The target was an acetyltransferase from the Terrabacteria group, possibly one domain of the full protein, and the binder was a nanobody of 121 residues. Everything reported here, the structures as well as the rankings, came out of computational modelling, and none of it has been tested at the bench. Residues are numbered sequentially along each chain as shown.

Target sequence: MSPQIVTTLEGLTPAQLGGFFEGWPTPPSPETLHRMLCGSYRIALAMENEQVVGFAQAISDGVLTAFIPSLEVRPEWRGQGLGSRLMDTLLDQLAHLYAVDLCCDDNLIPFYERLGMQRGNAMVRRNYARQSGAR

Starting nanobody: QVQLVESGGRLVQTGGSLRLSCAASGDTSSIRAMGWFRQAPGKEREFVAAIEWKSGNTYYADSVAGRFTISRDNAKNTVALQMNSLKPEDTAIYYCAADVSLSISSGKYYWGQGTQVTVSS

Co-folded model of the target and the binder:
């Protein structure tokens, strides 16, 4: 059996959003993740037993471009094609836009190339005092 | 793989100064930033300071701004934390960390073993 993928936040609570951001020194809380998803242009959520076990989000002007800052799958669900299913669902919702961009680490380049994306360059600037996103 | 080795933690009196150092070795070309976190007994780990490796931009927690200074020596792959006007509240284990992630999703950080700083009244 596979998690079901949905594209709505209706009825979703922070209690359903634990277990993400593994390895982060000061990770967003489930409450902060809920706020991030509510501020997104489009989302895809993988649901299992009333818990979110993976998500992808896009931010956008709704006109020309989107950026995909996050694709997360809980460790116990990795390696089962869930990341591809989340991205396929997310990208289908963005088909009306000219550009859809993201950044990824080197080891994920083949994954995104199989989804039809092309390697480019990225510029990053990070305010490390704000990693958790807390108010 | 990146290895981080801290040094410099010790006992100091309130109002004193201390300099922590962290040396990075291994595949250091992937480092985007280095910095310091601290954890006091019974408390969550908290951000202290960071420096972006190429730009030199620095960031500080409010609790240490104006008292602590982070600096880097790119030729030696080291980062230092100069801690002035120390308070008992600064007592903690201080951890060096290196961010090697391009995507925020990856969370690829390397950590040192930690060094104890104790500030007595």
């Amino acid at each position: 059996m596979s998690p079901q993928i949905v594209t709505t936040l209706e009825g979703l609570t922070p209690a359903q959003l634990g277990g993400f951001f593994e390895g982060w020194p000061t990770p967003p809380s489930p409450e902060t993740l809920h706020r991030m998803l509510c501020g997104s242009y489009r989302i895809a959520l993988a649901m299992e037993n009333e818990q979110v076990v993976g998500f992808a989000q896009a931010i956008s002007d709704g006109v020309l471009t989107a950026f995909i800052p996050s694709l997360e799958v809980r460790p116990e669900w990795r390696g089962q094609g869930l990341g591809s299913r989340l991205m396929d669902t997310l990208l289908d919702q963005l088909a009306h836009l000219y550009a859809v961009d993201l950044c990824c680490d080197d080891n994920l380049i083949p994954f995104y190339e199989r989804l039809g994306m092309q390697r480019g360059n990225a510029m990053v600037r990070r305010n490390y005092a704000r990693q958790s996103g807390a108010r | 793989q990146v290895q981080l080795v801290e040094s410099g933690g010790r006992l100091v009196q309130t109002g004193g100064s201390l300099r922590l150092s962290c040396a990075a070795s291994g595949d250091t070309s992937s480092i985007r930033a280095m910095g310091w976190f601290r954890q006091a007994p019974g408390k969550e780990r908290e951000f202290v300071a960071a420096i972006e490796w190429k730009s030199g931009n620095t960031y500080y927690a409010d609790s240490v701004a104006g008292r602590f200074t982070i600096s880097r020596d790119n030729a030696k792959n080291t980062v230092a934390l100069q801690m002035n006007s120390l308070k008992p509240e600064d007592t903690a284990i201080y951890y060096c960390a290196a961010d090697v992630s391009l995507s925020i999703s990856s969370g690829k950080y390397y950590w040192g073993q930690g060094t104890q700083v104790t500030v007595s009244s």

The starting design was modelled against a surface made mostly of target loops. Target Y128 sat among binder residues A33, F47, A50, Y59 and D99, and D99 also formed a salt bridge with target R126. Target P25 was covered by F37, R45, Y109 and W111 of the binder, with R45 hydrogen-bonded to the P25 backbone. Between these two areas ran CDR3, the longest binding loop. Its residues S101, L102 and S103 followed target residues C104, D105 and R126, largely through backbone hydrogen bonds. I104 lay on target W24, the S105 side chain bonded to the backbone of P69, and S106 bonded to D105. Each round below applied one or more substitutions to the template, meaning the best-ranked design up to that point.

The first round combined two CDR3 substitutions, S101→G and I104→F. The variant ranked lower than the starting design, which remained the template. G101 kept the backbone hydrogen bond to target R126, but F104 left W24 and settled against P69. The hydrogen bonds from R45 to P25 and from S105 to P69 also disappeared. The larger aromatic ring may have disturbed the polar contacts around it, though the two substitutions were not separated.

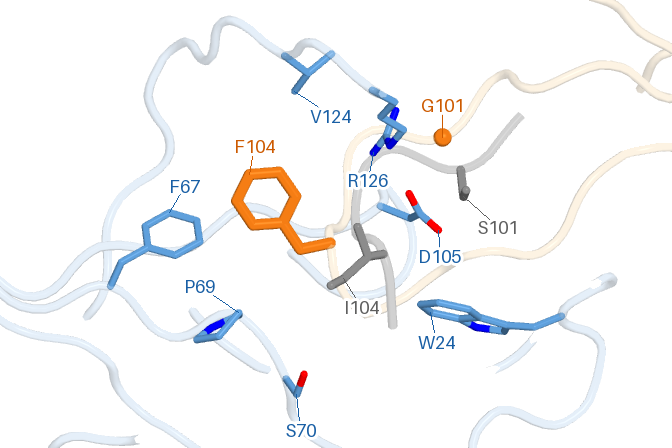
Close-up of I104→F and S101→G, with the old side chains in gray, the new ones in orange and target residues, including W24, P69 and R126, in blue. In every panel, a dashed line is a polar contact in that particular model; the text goes by what most predictions agree on, which may be fewer bonds.

The second round paired Y59→H in CDR2 with G107→M in CDR3. Computed binding went up, and both substitutions were carried into the template. H59 kept the neighbors Y59 had had, target N127 and Y128. M107 placed a side chain on W24, where glycine had offered almost nothing. I104 now reached P69 as well as W24, while D99 lost its salt bridge with R126. The added apolar contact at W24 is a likely source of the gain, but the histidine's share cannot be told apart.

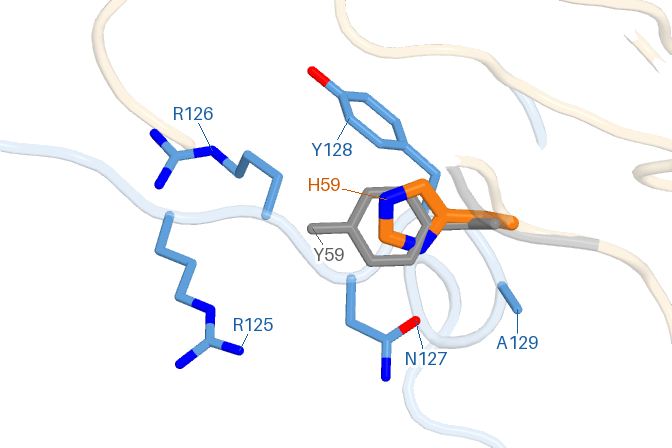
Close-up of Y59→H beside target residues N127 and Y128.

Three substitutions followed together: A33→R, E52→A and I104→V. The variant ranked far lower, and the template was unchanged. In the template, A33 and E52 both touched target Y128, and I104 covered W24 and P69. The variant's placement was too uncertain for its contacts to be read. A long, charged arginine in place of a small alanine against Y128 could plausibly have crowded that site, but any of the three may have contributed.

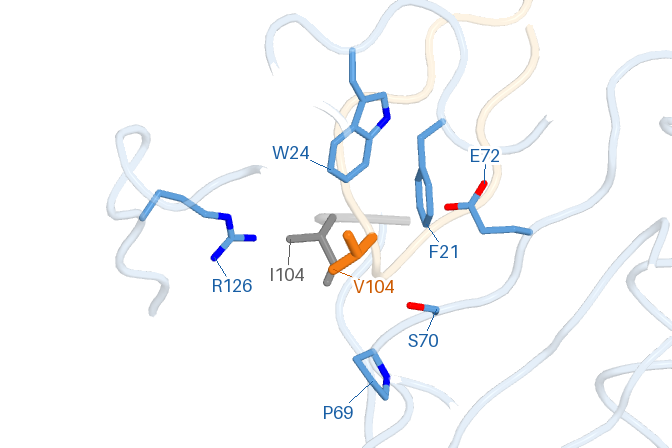
Close-up of I104→V near target residues W24 and P69.

Next came S103→A with S106→L, both in CDR3. This pair was predicted to weaken binding, and neither substitution was kept. The S103 side chain had bonded to the backbone of target C103; A103 still lay against C103 and C104 but without that bond. S106 had bonded to D105, whereas L106 only rested on it. Alanine offered nothing in exchange for the lost bond, and leucine set an apolar group against an acidic residue, which together may account for the drop.

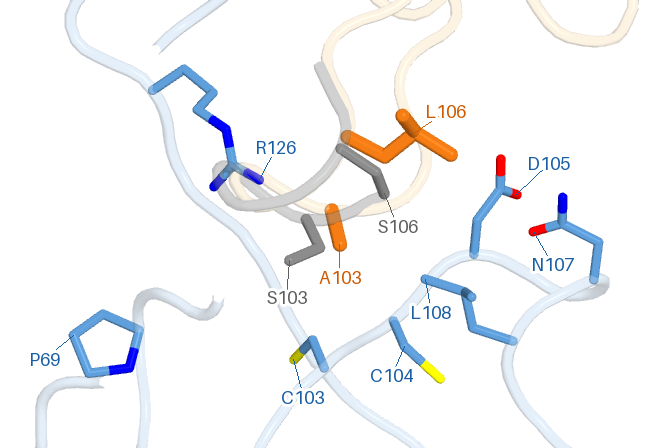
Close-up of S103→A and S106→L near target residues C103, C104 and D105.

The fifth round changed D99→S, L102→F and Y109→K. Computed binding fell by a large margin, so the template stood. D99 had been hydrogen-bonded to target Y128, L102 had lain on C104 while its backbone bonded to D105 and R126, and Y109 had covered P25. No dependable arrangement emerged for the variant, so the fate of these contacts is unknown. Exchanging an aromatic ring for a charged lysine over a proline is one plausible cost among three.

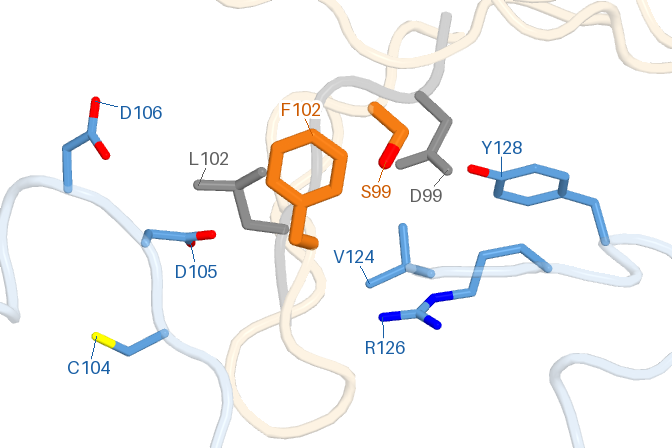
Close-up of L102→F and D99→S near target residues C104, D105, R126 and Y128.

A single substitution, A33→S in CDR1, was then tried. It ranked level with the template, which was left as it was. Both side chains rested against target Y128, and the serine added a hydrogen bond to it. The new bond may have been offset by the cost of burying a polar group, leaving no net change.

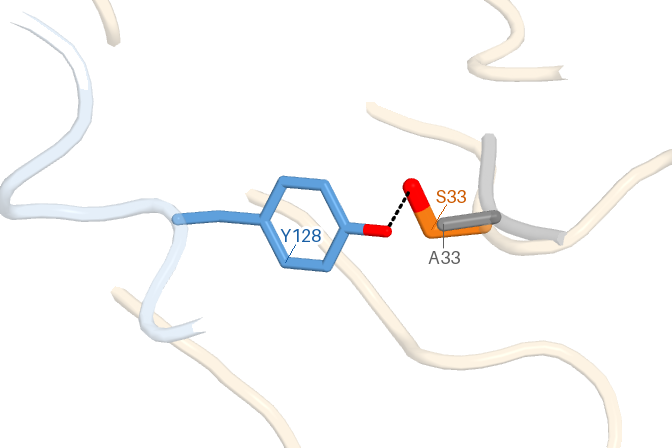
Close-up of A33→S beside target residue Y128.

Two lysines came next, E52→K in CDR2 and S105→K in CDR3. The variant was predicted to bind far more weakly and was set aside. E52 had touched target Y128, and S105 had sat on S70. The modelled placement of the variant could not be trusted, so its contacts say little. Reversing the charge at position 52, close to the basic R126, may have introduced repulsion, but the long lysine at 105 is an equally open explanation.

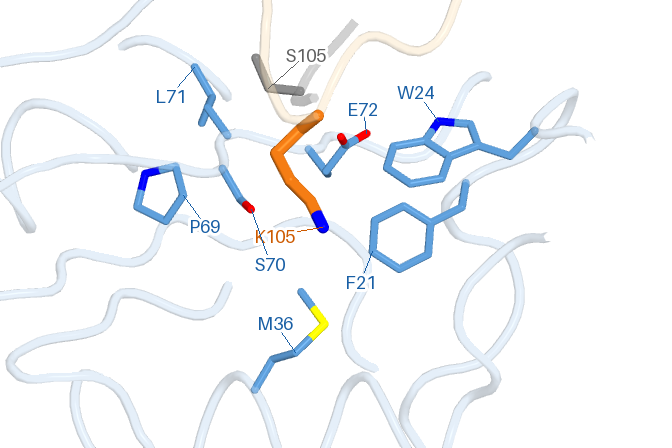
Close-up of S105→K near target residues W24, P69 and S70.

Position 105 received lysine again, this time alongside I104→M. The pair ranked lower than the template, and neither was adopted. M104 moved away from target W24 and P69 to lie on F67, while K105 spread over W24, P69 and S70. S103 lost its bond to the C103 backbone, although M107 gained contact with P25. The lysine seems to have taken over ground that residue 104 had held, putting a charged chain where an apolar one had been.

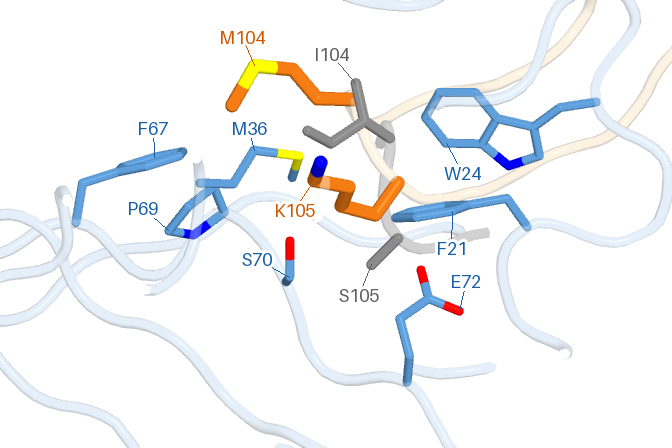
Close-up of S105→K and I104→M near target residues W24, F67, P69 and S70.

In the ninth round, I104→V was joined by S106→L. Computed binding dropped steeply, and the template did not change. V104 still touched target W24 but no longer reached P69, and L106 lost the hydrogen bond to D105, making only slight contact there. Valine is shorter than isoleucine, which may explain the lost reach, though the leucine was changed at the same time.

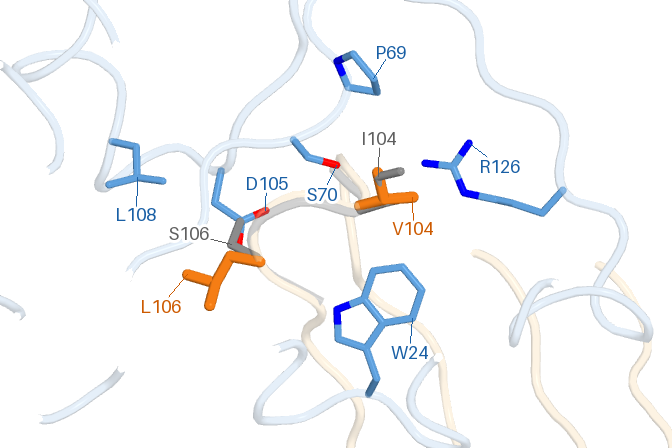
Close-up of I104→V and S106→L near target residues W24, P69 and D105.

S103→Y was then tested alone. It was predicted to strengthen binding, and Y103 entered the template. The serine's bond to the C103 backbone was lost, but the tyrosine covered target C103, C104, A122 and V124, the last two being new contacts. S105 now bonded to the C103 backbone instead. L102 gave up its backbone bond to R126, and I104 its contact with P69. Since nothing else was changed, the gain belongs to this substitution, and the broad aromatic surface over small and apolar target residues is its likeliest basis.

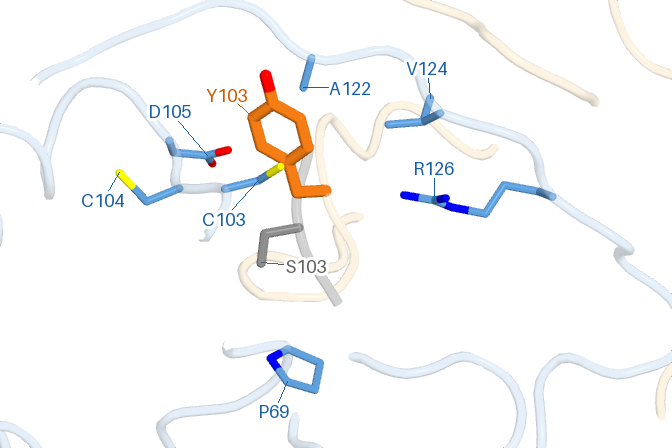
Close-up of S103→Y reaching target residues C103, C104, A122 and V124.

The following round brought together H59→L, Y103→V and I104→Q. The variant ranked far below the template, which was retained. H59 had bonded to target N127 and touched Y128, Y103 had spanned C103, C104, A122 and V124, and I104 had lain on W24. The variant took up no reliable position, so none of the three can be singled out. Each exchange did appear unfavorable on paper: a lost polar group at 59, a smaller side chain at 103 and a polar one facing W24.

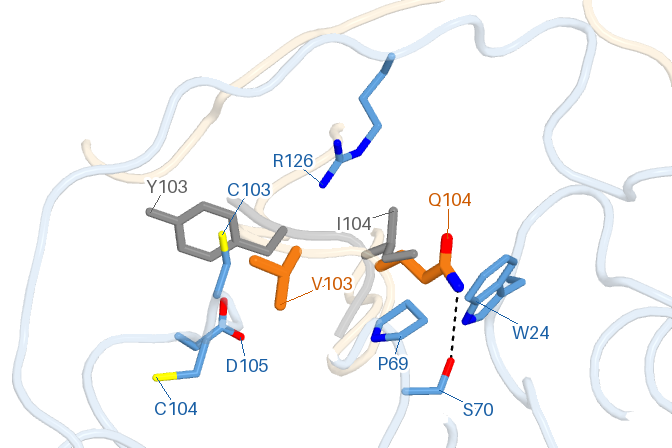
Close-up of Y103→V and I104→Q near target residues W24, C103 and C104.

L102→F returned, now with M107→Y. Binding was again predicted to be much weaker, and both were dropped. Y107 made more contacts than the methionine had, lying on target G23, W24 and P25 and bonding to the backbone of E22 and G23. Y109 also gained a bond to Q131. Against this, R45 lost its contact with P25, and F102 had only slight contact with V124 and R126. The contacts do not explain so large a fall.

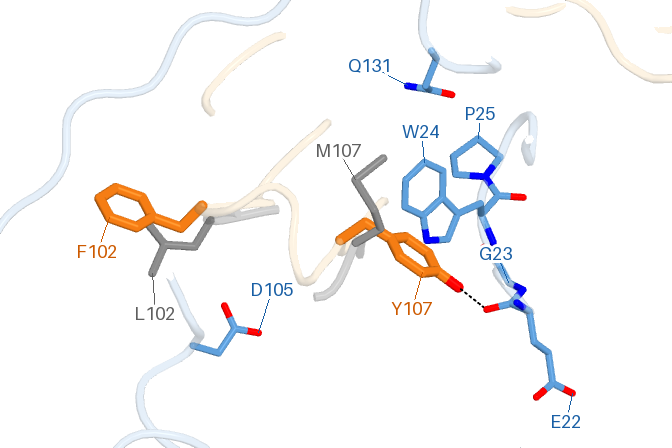
Close-up of M107→Y and L102→F near target residues E22, G23, W24, P25 and D105.

Three CDR3 substitutions were then made together: Y103→F, I104→M and S106→G. The variant ranked higher and became the template with all three. F103 covered the same target residues as the tyrosine: C103, C104, A122 and V124. M104 lay on both W24 and P69, where I104 had touched only W24. G106 gave up the hydrogen bond to D105. The longer, flexible methionine may have helped by spanning two apolar neighbors, but this round alone could not divide the credit.

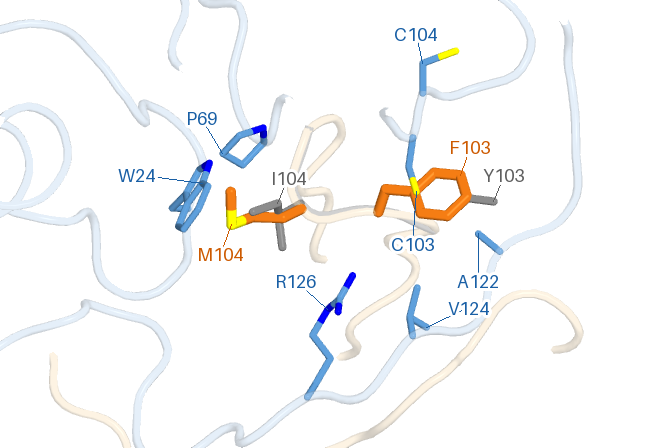
Close-up of Y103→F and I104→M near target residues W24, P69, C103, C104, A122 and V124.

The fourteenth round introduced A50→Y, M104→N and Y109→M. Its ranking was far lower, and the template was kept. A50 had touched target Y128, M104 had covered W24 and P69, and Y109 had rested on P25. The variant's own position was not reliably predicted. Tyrosine is much bulkier than alanine and may not have fitted against Y128, but polar asparagine at 104 and the loss of the ring at 109 are also candidates.

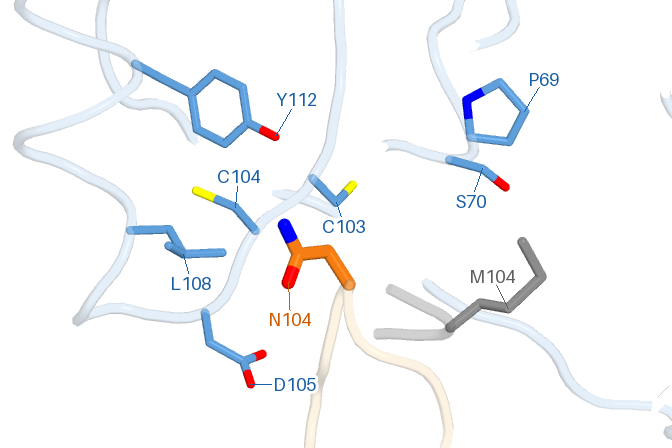
Close-up of M104→N, laid onto the earlier design's pose, near target residues P69, S70 and C103.

L102→H, F103→Y and S105→G were tried next. Computed binding went down sharply, and none was carried forward. H102 made only slight contact with target V124 and R126. Y103 stayed on C103 and C104 but exchanged A122 and V124 for D105. G105 had no lasting contact, whereas S105 had bonded to the C103 backbone, and H59 moved off N127. Losing both the serine's bond and the apolar contacts of residue 103 may underlie the result, with the individual shares unresolved.

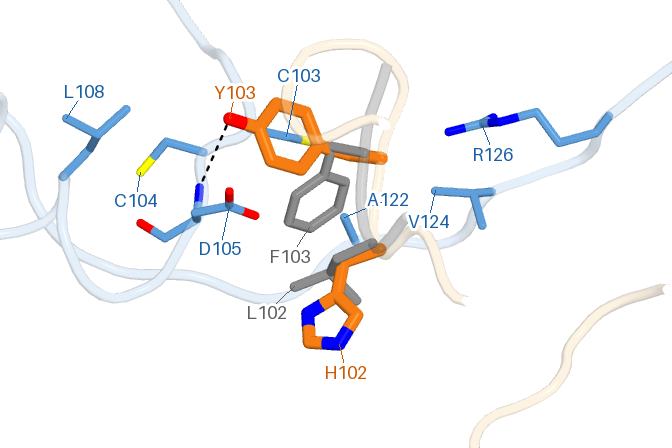
Close-up of F103→Y and L102→H near target residues C103, C104, D105, A122 and V124.

F103→Y was then made by itself. It ranked about even with the template, which kept F103. Both rings covered target C103, C104, A122 and V124, so the tyrosine's hydroxyl seems to matter little. This also suggests that the gain in the thirteenth round came mainly from M104, G106 or the two together.

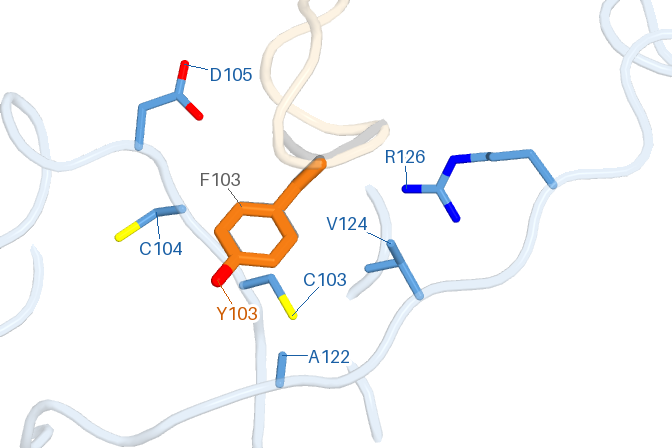
Close-up of F103→Y on target residues C103, C104, A122 and V124.

The best-ranked design overall was therefore the one from the thirteenth round, which differed from the starting nanobody by Y59→H, S103→F, I104→M, S106→G and G107→M. It ranked far above the starting design, and its modelled interface was a confident one.

Final nanobody: QVQLVESGGRLVQTGGSLRLSCAASGDTSSIRAMGWFRQAPGKEREFVAAIEWKSGNTHYADSVAGRFTISRDNAKNTVALQMNSLKPEDTAIYYCAADVSLFMSGMKYYWGQGTQVTVSS

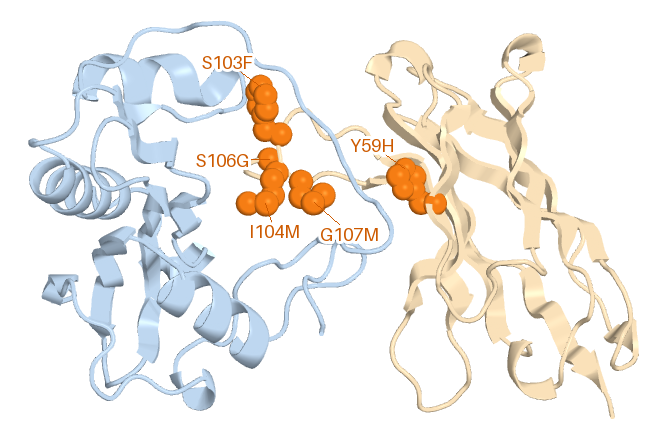
The whole final complex, with the target in pale blue, the binder in pale orange and the side chains that differ from the start as orange spheres.

Taken together, the predictions favor a binder that covers the apolar and aromatic parts of this target's loops. The clearest lesson is at position 103, where a large aromatic side chain suits target C103, C104, A122 and V124. Tyrosine improved on serine when tested alone, and phenylalanine and tyrosine were interchangeable. Alanine and valine there accompanied lower rankings, though always with other changes.

At 104, the predictions favor a long, flexible apolar side chain over target W24 and P69. Methionine was part of a gain, and its one poor showing came beside K105. Phenylalanine, valine, glutamine and asparagine all appeared in lower-ranked variants, never alone. Methionine at 107 also appears to suit W24, while tyrosine there did poorly in company with F102.

Around target Y128, small residues at 33 and 50 are the safer choice: alanine and serine were equivalent at 33, and the variants with R33 or Y50 fell far. H59 and D99 also belong to this area, although the benefit of H59 was never isolated. Over target P25, the predictions favor keeping F37, R45, Y109 and W111; both replacements of Y109 came in variants that fell far.

What to avoid is less certain, because most losses involved several substitutions. Lysine at 105 went with lower rankings twice, as did leucine at 106, whereas glycine at 106 was tolerated in a better design despite losing the bond to target D105. Changing L102 to phenylalanine or histidine accompanied large drops every time, so leaving it as leucine is the cautious course.